Scientist: The target is a four helix bundle protein from unclassified Candidatus Saccharibacteria.

Target sequence: MNISQIKAQKLEDRMMVFAVSCIDLARNTSKTAENKVILNQLVRAASSVGANYTEANNAISKLDFRNKLYIAKKEAEESRYWLRLLGMSNPEVETAELVNESTELLLILQKSVSTLKNGN

Starting binder sequence: MELTEEEREVLARRFGERGSERYLVFAAYYRAFLNRNPGASIVRPEDFERFVEFVRRTEGDGPDPYRRAL

Co-folded model of the target and the binder:
């Protein structure tokens, strides 16, 4: 397994930790009608980041890889959105670390997508 | 924090029927707005305009249906 494959596996693991952290946040947040909507959307988006990235790493073509990577990027953006709304509407809920992590994942994925457009 | 019936009616009239996903998302935005603007109420037209602007400035790159709702 080369360095690129090790980096991909570590990023997949990091994305799994992110999804689990969002699920844990959801379990510990009060379930008002508004919060149920936000939390359901957050968990779906957060889980989809790693799912799409893993699919990209198993892609059958360069186009399939790029499309799955772009979807993973969009899911990271959406995760950040729901985390921000949750924290702003629920001041007692600590979201800062997950907002930061979703931002870092988004930037990693954005750089990867841009590199593919420019080099492939 | 409990929203008044008049505030709930404004949200329902402008953003979607009570209990709908869209209504609930904008109710969450409204709670966020009130946390930063104590004493405001969207029953007043000037506060409604301030709320709409708050949502636009805060939303950023959110999902398309919610970005375009305003």
């Amino acid at each position: 397994m080369n360095i690129s494959q090790i980096k991909a596996q570590k990023l997949e693991d990091r994305m799994m930790v992110f999804a689990v952290s969002c699920i844990d946040l959801a379990r510990n947040t009060s379930k008002t009608a508004e919060n149920k909507v936000i939390l359901n959307q957050l968990v779906r988006a957060a889980s989809s980041v790693g799912a799409n990235y893993t699919e990209a790493n198993n892609a059958i073509s360069k186009l399939d890889f790029r499309n799955k990577l772009y979807i993973a990027k969009k899911e990271a953006e959406e995760s950040r959105y729901w985390l921000r709304l949750l924290g702003m509407s629920n001041p007692e809920v600590e979201t800062a670390e997950l907002v930061n992590e979703s931002t870092e994942l988004l930037l990693i994925l954005q750089k990867s997508v841009s590199t593919l457009k420019n080099g492939n | 924090m409990e929203l008044t019936e008049e505030e709930r009616e404004v949200l329902a009239r402008r953003f979607g029927e009570r209990g709908s996903e869209r209504y609930l998302v904008f109710a969450a935005y409204y709670r966020a707005f009130l946390n930063r603007n104590p004493g405001a109420s969207i029953v007043r037209p000037e506060d409604f305009e301030r709320f709409v602007e708050f949502v636009r400035r805060t939303e950023g790159d959110g999902p398309d249906p919610y970005r375009r709702a305003l």

Colleague: All the structures and effects on binding here are computed, so they are presumably reasonable estimates, but none is a measurement.

Scientist: Does Leu3Phe+Tyr29Met in the binder weaken binding?

Colleague: No, it is predicted to strengthen it, and the pair becomes the parent sequence. In the binder's second helix, Tyr29 lies against the target's Tyr81 and Leu85 and hydrogen bonds to Tyr81, whereas Met29 keeps only Leu85. Phe3, in the opening loop, grazes the target's Glu34, and binder Asn35 loses touch with target Pro91. Flexible methionine may suit the leucine, but the contacts don't clearly explain the gain or say which substitution supplies it.

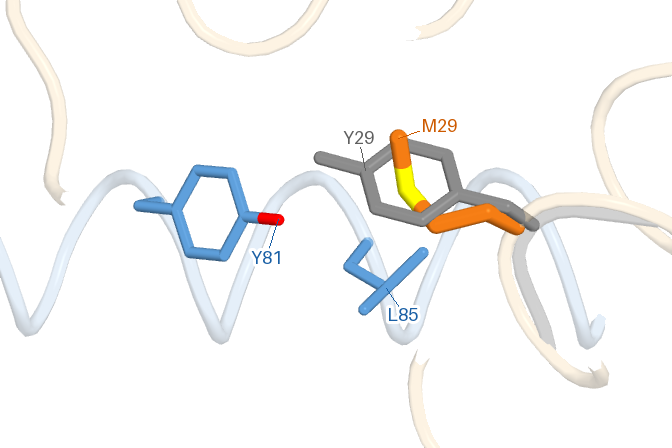
Tyr29Met beside the target's Tyr81 and Leu85, with the old side chain in gray, the new one in orange and target residues in blue. Dashes in these pictures mark polar contacts in a single prediction; the text follows the consensus of the predictions, so the two can differ.

Scientist: Is Ala28Asn+Arg68Tyr an upgrade over the parent sequence?

Colleague: No, it's a large predicted downgrade. Ala28, in the second helix, rests on the target's Leu85, while Asn28 instead meets Glu34 and Ile38 and hydrogen bonds to Ser89. In the fourth helix, position 68 trades a salt bridge with the target's Glu78 for contact with Trp82. A larger polar residue may fit poorly at 28, though either substitution could be responsible.

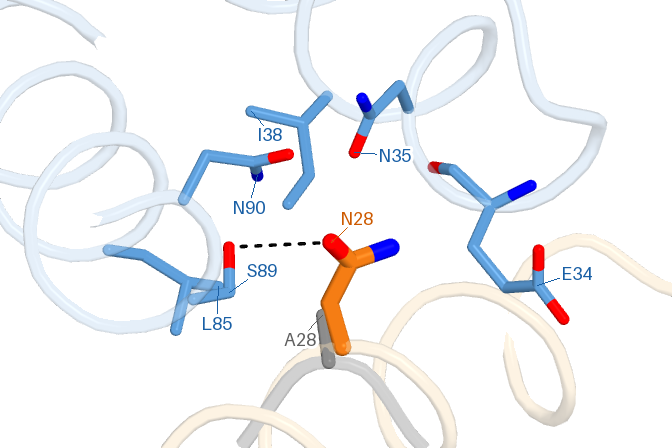
Ala28Asn with the target's Glu34, Ile38, Leu85 and Ser89.

Scientist: Does Val25Ala retain, exceed or fall short of the parent's binding?

Colleague: It falls far short in the prediction. Val25, in the second helix, sits against the target's Trp82, and alanine makes no lasting contact. Removing two methyl groups probably leaves a gap beside the large, nonpolar ring.

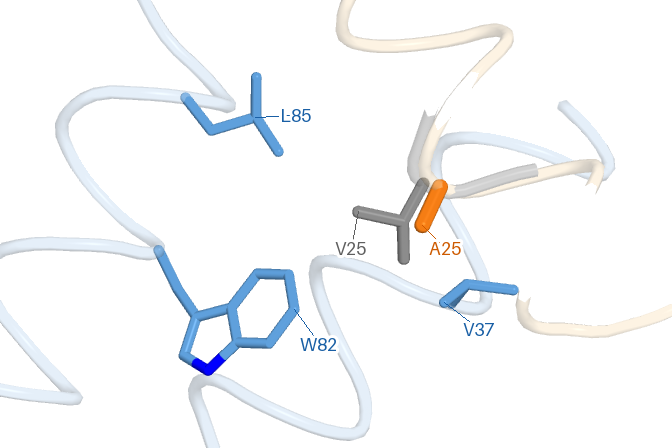
Val25Ala with the target's Val37, Trp82 and Leu85.

Scientist: Would you expect Arg68Glu to destabilise the complex?

Colleague: No, predicted stability stays about the same, and the parent sequence stands. Glutamate gives up the salt bridge to the target's Glu78 and finds no other partner. That bridge seems dispensable, which points suspicion in the second round toward Asn28, although Tyr68 could carry its own cost.

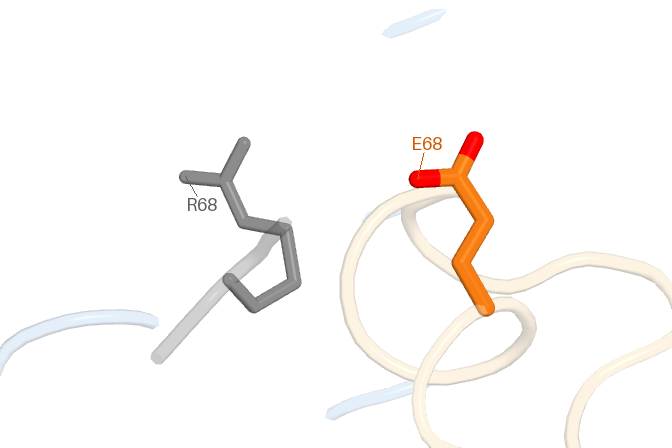
Arg68Glu, with the old binder overlaid on the new pose and no target residue near enough to draw.

Scientist: What about Thr58Gln+Glu59Phe? Is binding any weaker?

Colleague: No, it is modelled as stronger, and both substitutions join the parent sequence. The old residues, in the third helix, only skim the target. Gln58 hydrogen bonds to the target's Arg84, including through the backbone, and leans on Met88, while Phe59 covers Tyr81, Leu85 and Met88. An aromatic ring plausibly suits that greasy patch better than a carboxylate, but this round can't divide the credit.

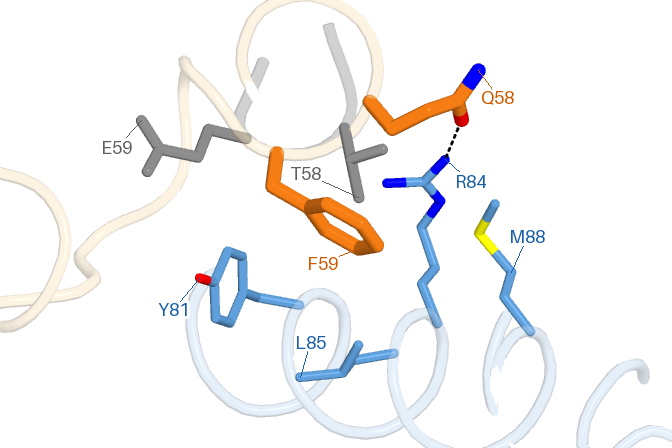
Thr58Gln+Glu59Phe with the target's Tyr81, Arg84, Leu85 and Met88.

Scientist: Does Arg67Lys count as an upgrade?

Colleague: No, it's a sideways move for predicted binding, so Arg67 stays. Neither side chain at this fourth-helix position holds a contact with the target, and the positive charge is preserved.

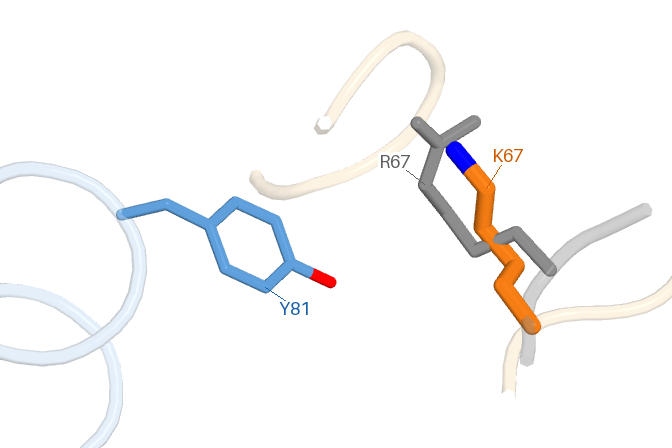
Arg67Lys near the target's Tyr81.

Scientist: How does Met1Tyr+Arg31Asn compare with the parent sequence?

Colleague: It falls short in computed binding. Arg31, in the second helix, forms a salt bridge with the target's Glu34 and touches Ser89, while Asn31 only hydrogen bonds to the Ser89 backbone. Unlike Met1, Tyr1 reaches the target, lying against Glu34 and hydrogen bonding to its Asn35, Ser89 and Asn90. The lost charge pair may outweigh these additions, but the two substitutions aren't separated.

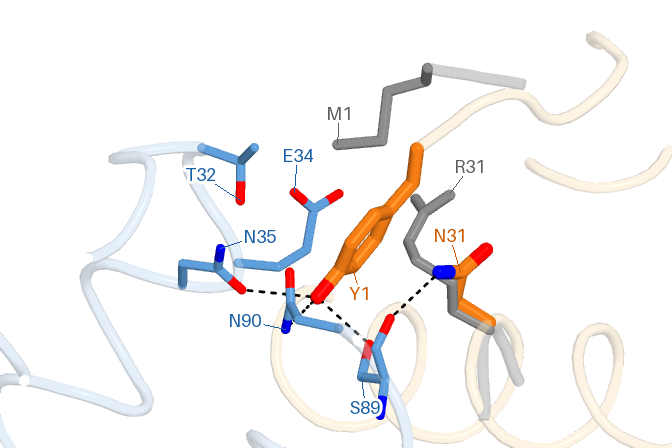
Met1Tyr+Arg31Asn with the target's Glu34, Asn35, Ser89 and Asn90.

Scientist: Would Glu21Val+Phe59Asp make the complex less stable?

Colleague: Yes, the complex is predicted to be much less stable. Glu21, in the second helix, rests against the target's Val37, which Val21 just brushes. Asp59 hydrogen bonds to the target's Tyr81 but abandons the ring's nonpolar contacts. Nearby, binder Phe54 loses target Met88, and Gln58 loses its backbone bond to Arg84. I suspect the charge on that hydrophobic patch, though Val21 may contribute.

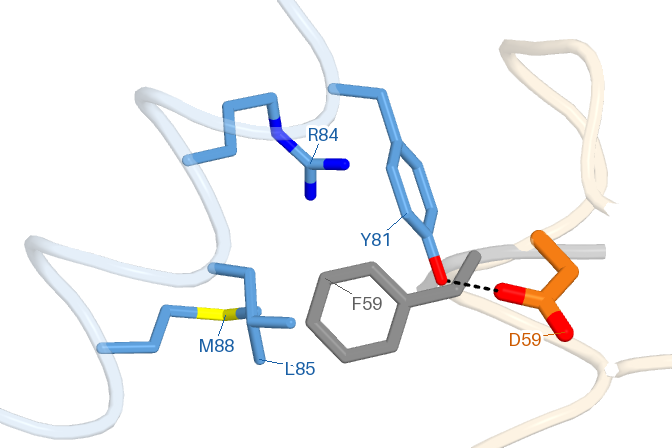
Phe59Asp with the target's Tyr81, Arg84, Leu85 and Met88.

Scientist: Does Glu21Asp weaken binding?

Colleague: No, predicted binding looks unaffected, and the parent keeps Glu21. Aspartate has the same charge and still reaches the target's Val37, so the extra length appears unnecessary.

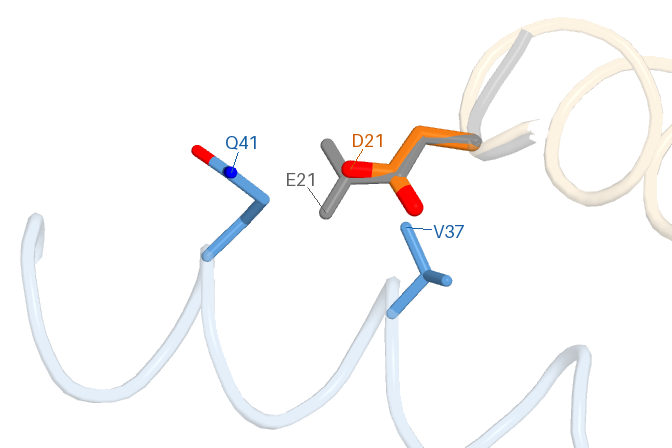
Glu21Asp with the target's Val37 and Gln41.

Scientist: Is Glu21Gln+Phe59Tyr an improvement on the parent sequence?

Colleague: No, it's a predicted downgrade. Gln21 preserves the contact with the target's Val37. Tyr59 still meets the target's Tyr81 and Leu85 but no longer Met88. Its hydroxyl may keep the ring from settling as phenylalanine does, although the pairing leaves that uncertain.

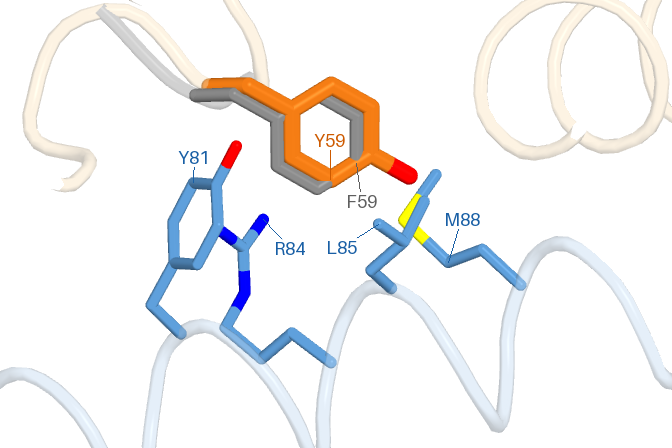
Phe59Tyr with the target's Tyr81, Arg84, Leu85 and Met88.

Scientist: Does Ala27Gly+Arg67Asp match the parent's binding, beat it or fall below it?

Colleague: It roughly matches it in the prediction, and isn't carried forward. Glycine loosens the second helix's contact with the target's Glu34 at position 27, but neighbouring Ala28 picks Glu34 up. Position 67 stays clear of the target, which may be why reversing its charge is tolerated.

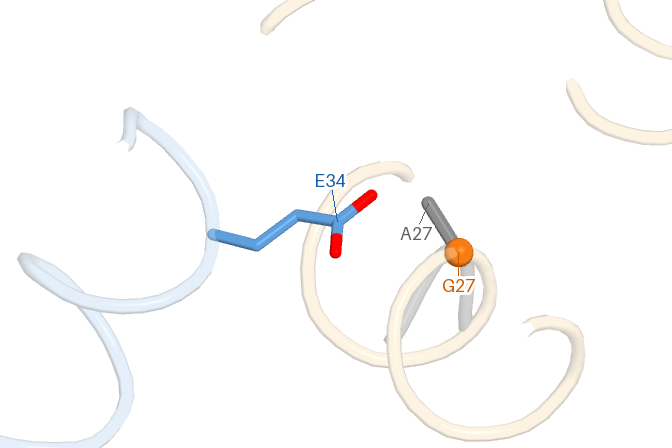
Ala27Gly beside the target's Glu34.

Scientist: Would you expect Phe3Ser+Ala32Ser to destabilise the complex?

Colleague: Yes, the predicted loss of stability is large. Ser3 gives up a faint contact with the target's Glu34. Ser32, in the second helix, stays against the target's Met88 as alanine does, and adds a hydrogen bond to the Ser89 backbone. The contacts don't readily explain such a drop. A hydroxyl may be unwelcome in a snug site, or Phe3 may matter more than it appears to.

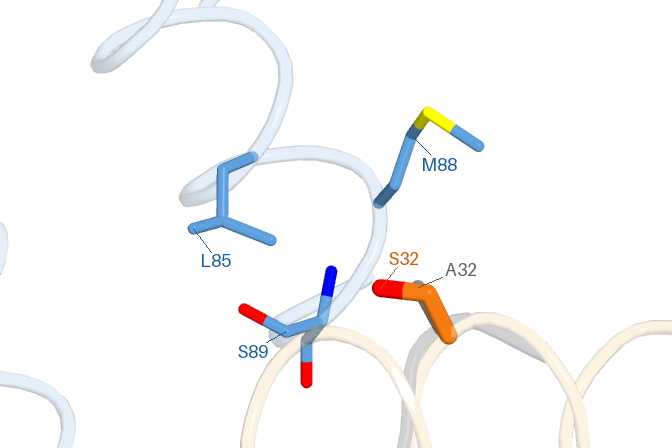
Ala32Ser with the target's Leu85, Met88 and Ser89.

Scientist: Does binding suffer with Gln58Thr+Asp64Arg?

Colleague: No, computed binding is about level, and the parent sequence remains. Thr58 keeps the backbone bond to the target's Arg84 and the Met88 contact, losing the other hydrogen bond. In the fourth helix, Asp64 hydrogen bonds to the target's Tyr81, whereas Arg64 sits near the like-charged Lys74. Unless the effects cancel, glutamine is optional, hinting that Phe59 matters more in the fifth round.

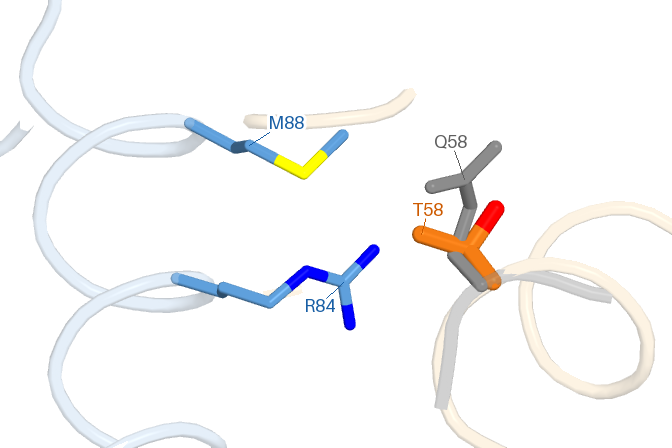
Gln58Thr with the target's Arg84 and Met88.

Scientist: Would Glu21Leu+Gln58Asp be an upgrade?

Colleague: No, it's modelled as a downgrade. Leu21 still lies against the target's Val37. Asp58 forms a salt bridge with the target's Arg84 but loses Met88, which both glutamine and threonine reach. That nonpolar contact may be worth more than the charge pair, though Leu21 could share the blame.

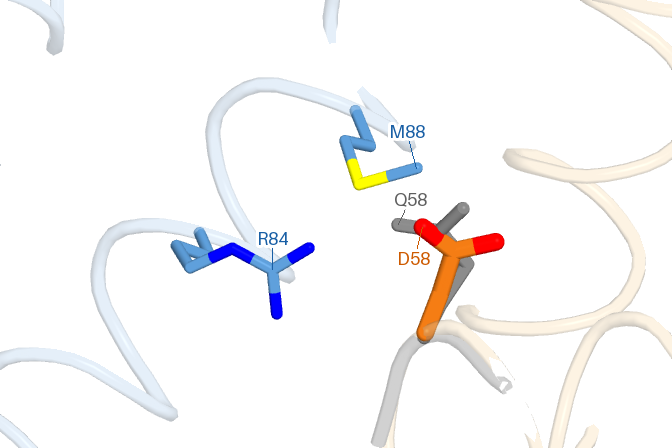
Gln58Asp with the target's Arg84 and Met88.

Scientist: Does Ala27Leu+Ala32Val retain, exceed or fall short of the parent's binding?

Colleague: It is predicted to fall far short. Leu27 only grazes the target's Glu34, while Val32 presses on Met88 and Ser89. Along the same helix, Ala28 shifts from the target's Leu85 to Glu34, Arg31 loses Ser89, and binder Asn35 loses its hydrogen bond to the Met88 backbone. Added bulk may be levering the helix out of place.

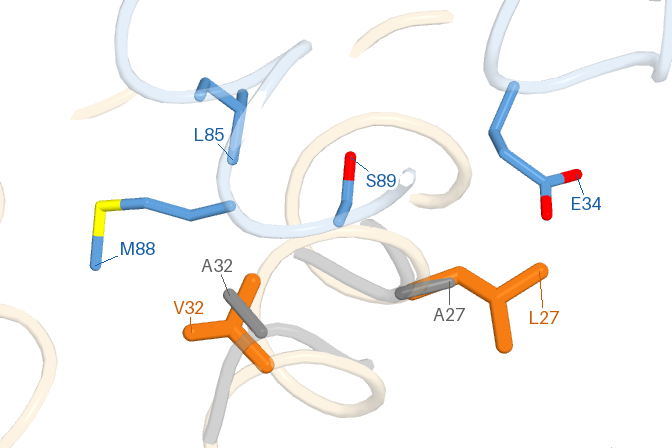
Ala27Leu+Ala32Val with the target's Glu34, Leu85, Met88 and Ser89.

Scientist: Is Phe59Val likely to destabilise the complex?

Colleague: Yes, the complex is predicted to be less stable. Valine touches the target's Tyr81 but misses Leu85 and Met88. This single substitution suggests that being hydrophobic isn't enough, and that the side chain must span the patch. Aspartate and tyrosine also miss Met88.

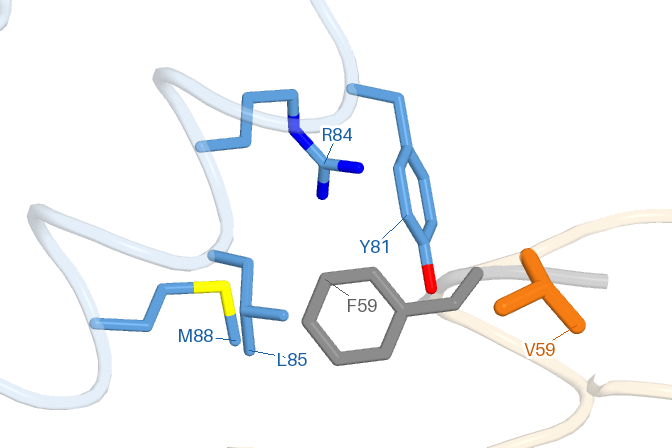
Phe59Val with the target's Tyr81, Arg84, Leu85 and Met88.

Scientist: Does Pro65Glu weaken binding?

Colleague: No, it strengthens predicted binding and enters the parent sequence. Neither residue makes a lasting contact with the target, so the contacts offer no explanation. Position 65 is near the start of the fourth helix, where glutamate can interact favourably with the helix dipole, so the benefit may be indirect.

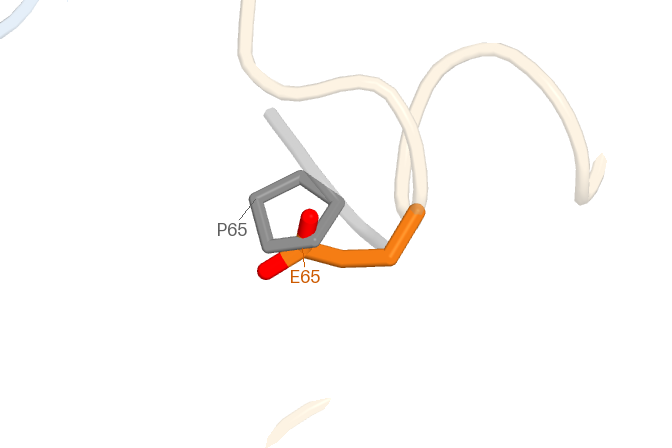
Pro65Glu, with no target residue near enough to draw.

Scientist: Is Glu21Ala a step up from the parent sequence?

Colleague: No, it's a sideways move in the prediction, so Glu21 stays. Alanine scarcely reaches the target's Val37, so neither that contact nor the charge seems essential. This makes positions 58 and 59 the likelier causes in the earlier pairs involving 21, without clearing the larger replacements there.

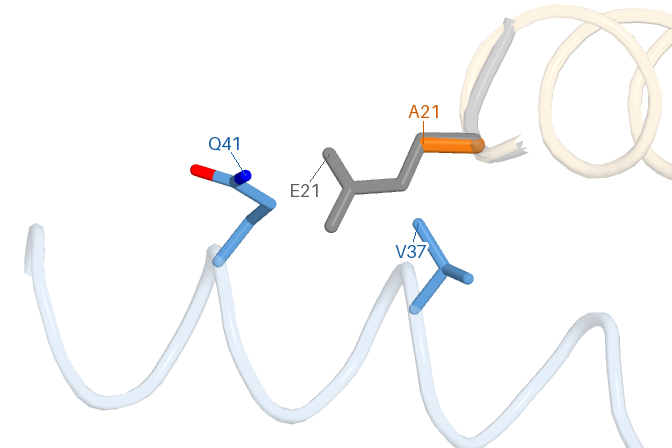
Glu21Ala with the target's Val37 and Gln41.

Scientist: Where does Ala27Leu alone stand against the parent's binding?

Colleague: It is predicted to retain it, and the parent is unchanged. Leucine contacts the target's Glu34 more lightly than alanine does, and binder Ala28 takes up that contact. Since Leu27 is tolerated, the earlier large loss probably comes from Val32, which fits the poor showing of the pair containing Ser32.

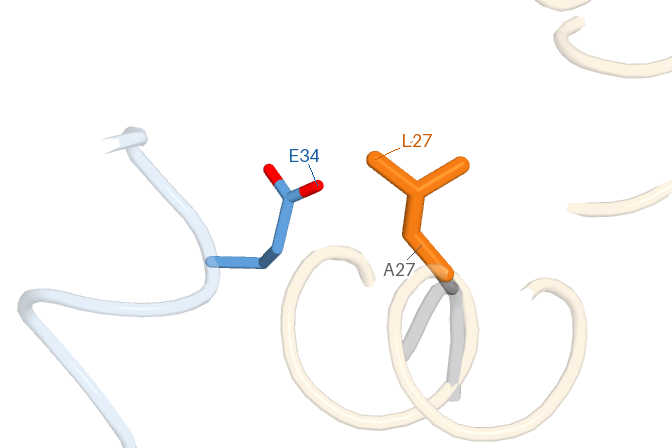
Ala27Leu beside the target's Glu34.

Scientist: Which design comes out best overall?

Colleague: The one carrying Leu3Phe+Tyr29Met+Thr58Gln+Glu59Phe+Pro65Glu. Its predicted binding is far better than the starting binder's, and its interface is modelled with confidence.

Final binder sequence: MEFTEEEREVLARRFGERGSERYLVFAAMYRAFLNRNPGASIVRPEDFERFVEFVRRQFGDGPDEYRRAL

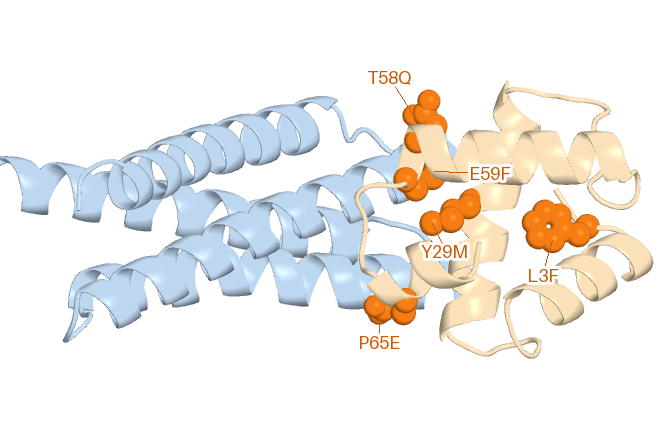
The whole final complex, with the target in pale blue, the binder in pale orange and side chains that differ from the start as orange spheres.

Scientist: So what does this target want from a binder?

Colleague: The predictions favor close, nonpolar coverage of the target's Tyr81, Trp82, Leu85 and Met88 by the binder's second and third helices. The clearest cases are Val25 against Trp82 and Phe59 across Tyr81, Leu85 and Met88, since shrinking either alone is costly. Paired substitutions also point to small alanines at 28 and 32, methionine at 29, and glutamine or threonine at 58, reaching Met88 while keeping a backbone bond to Arg84. The favored design also retains binder Leu24 against the target's Ala33, Glu34 and Val37, Phe54 against Met88 and Tyr66 against Trp82, though none is varied.

Among polar residues, the predictions support keeping Arg31 opposite the target's Glu34 and favor glutamate over proline at 65. Binder positions 21, 27, 67 and 68 tolerate at least some change. They argue against a charged or short side chain at 59, bulk or polarity at 28 and 32, and giving up nonpolar fit to gain a hydrogen bond or salt bridge.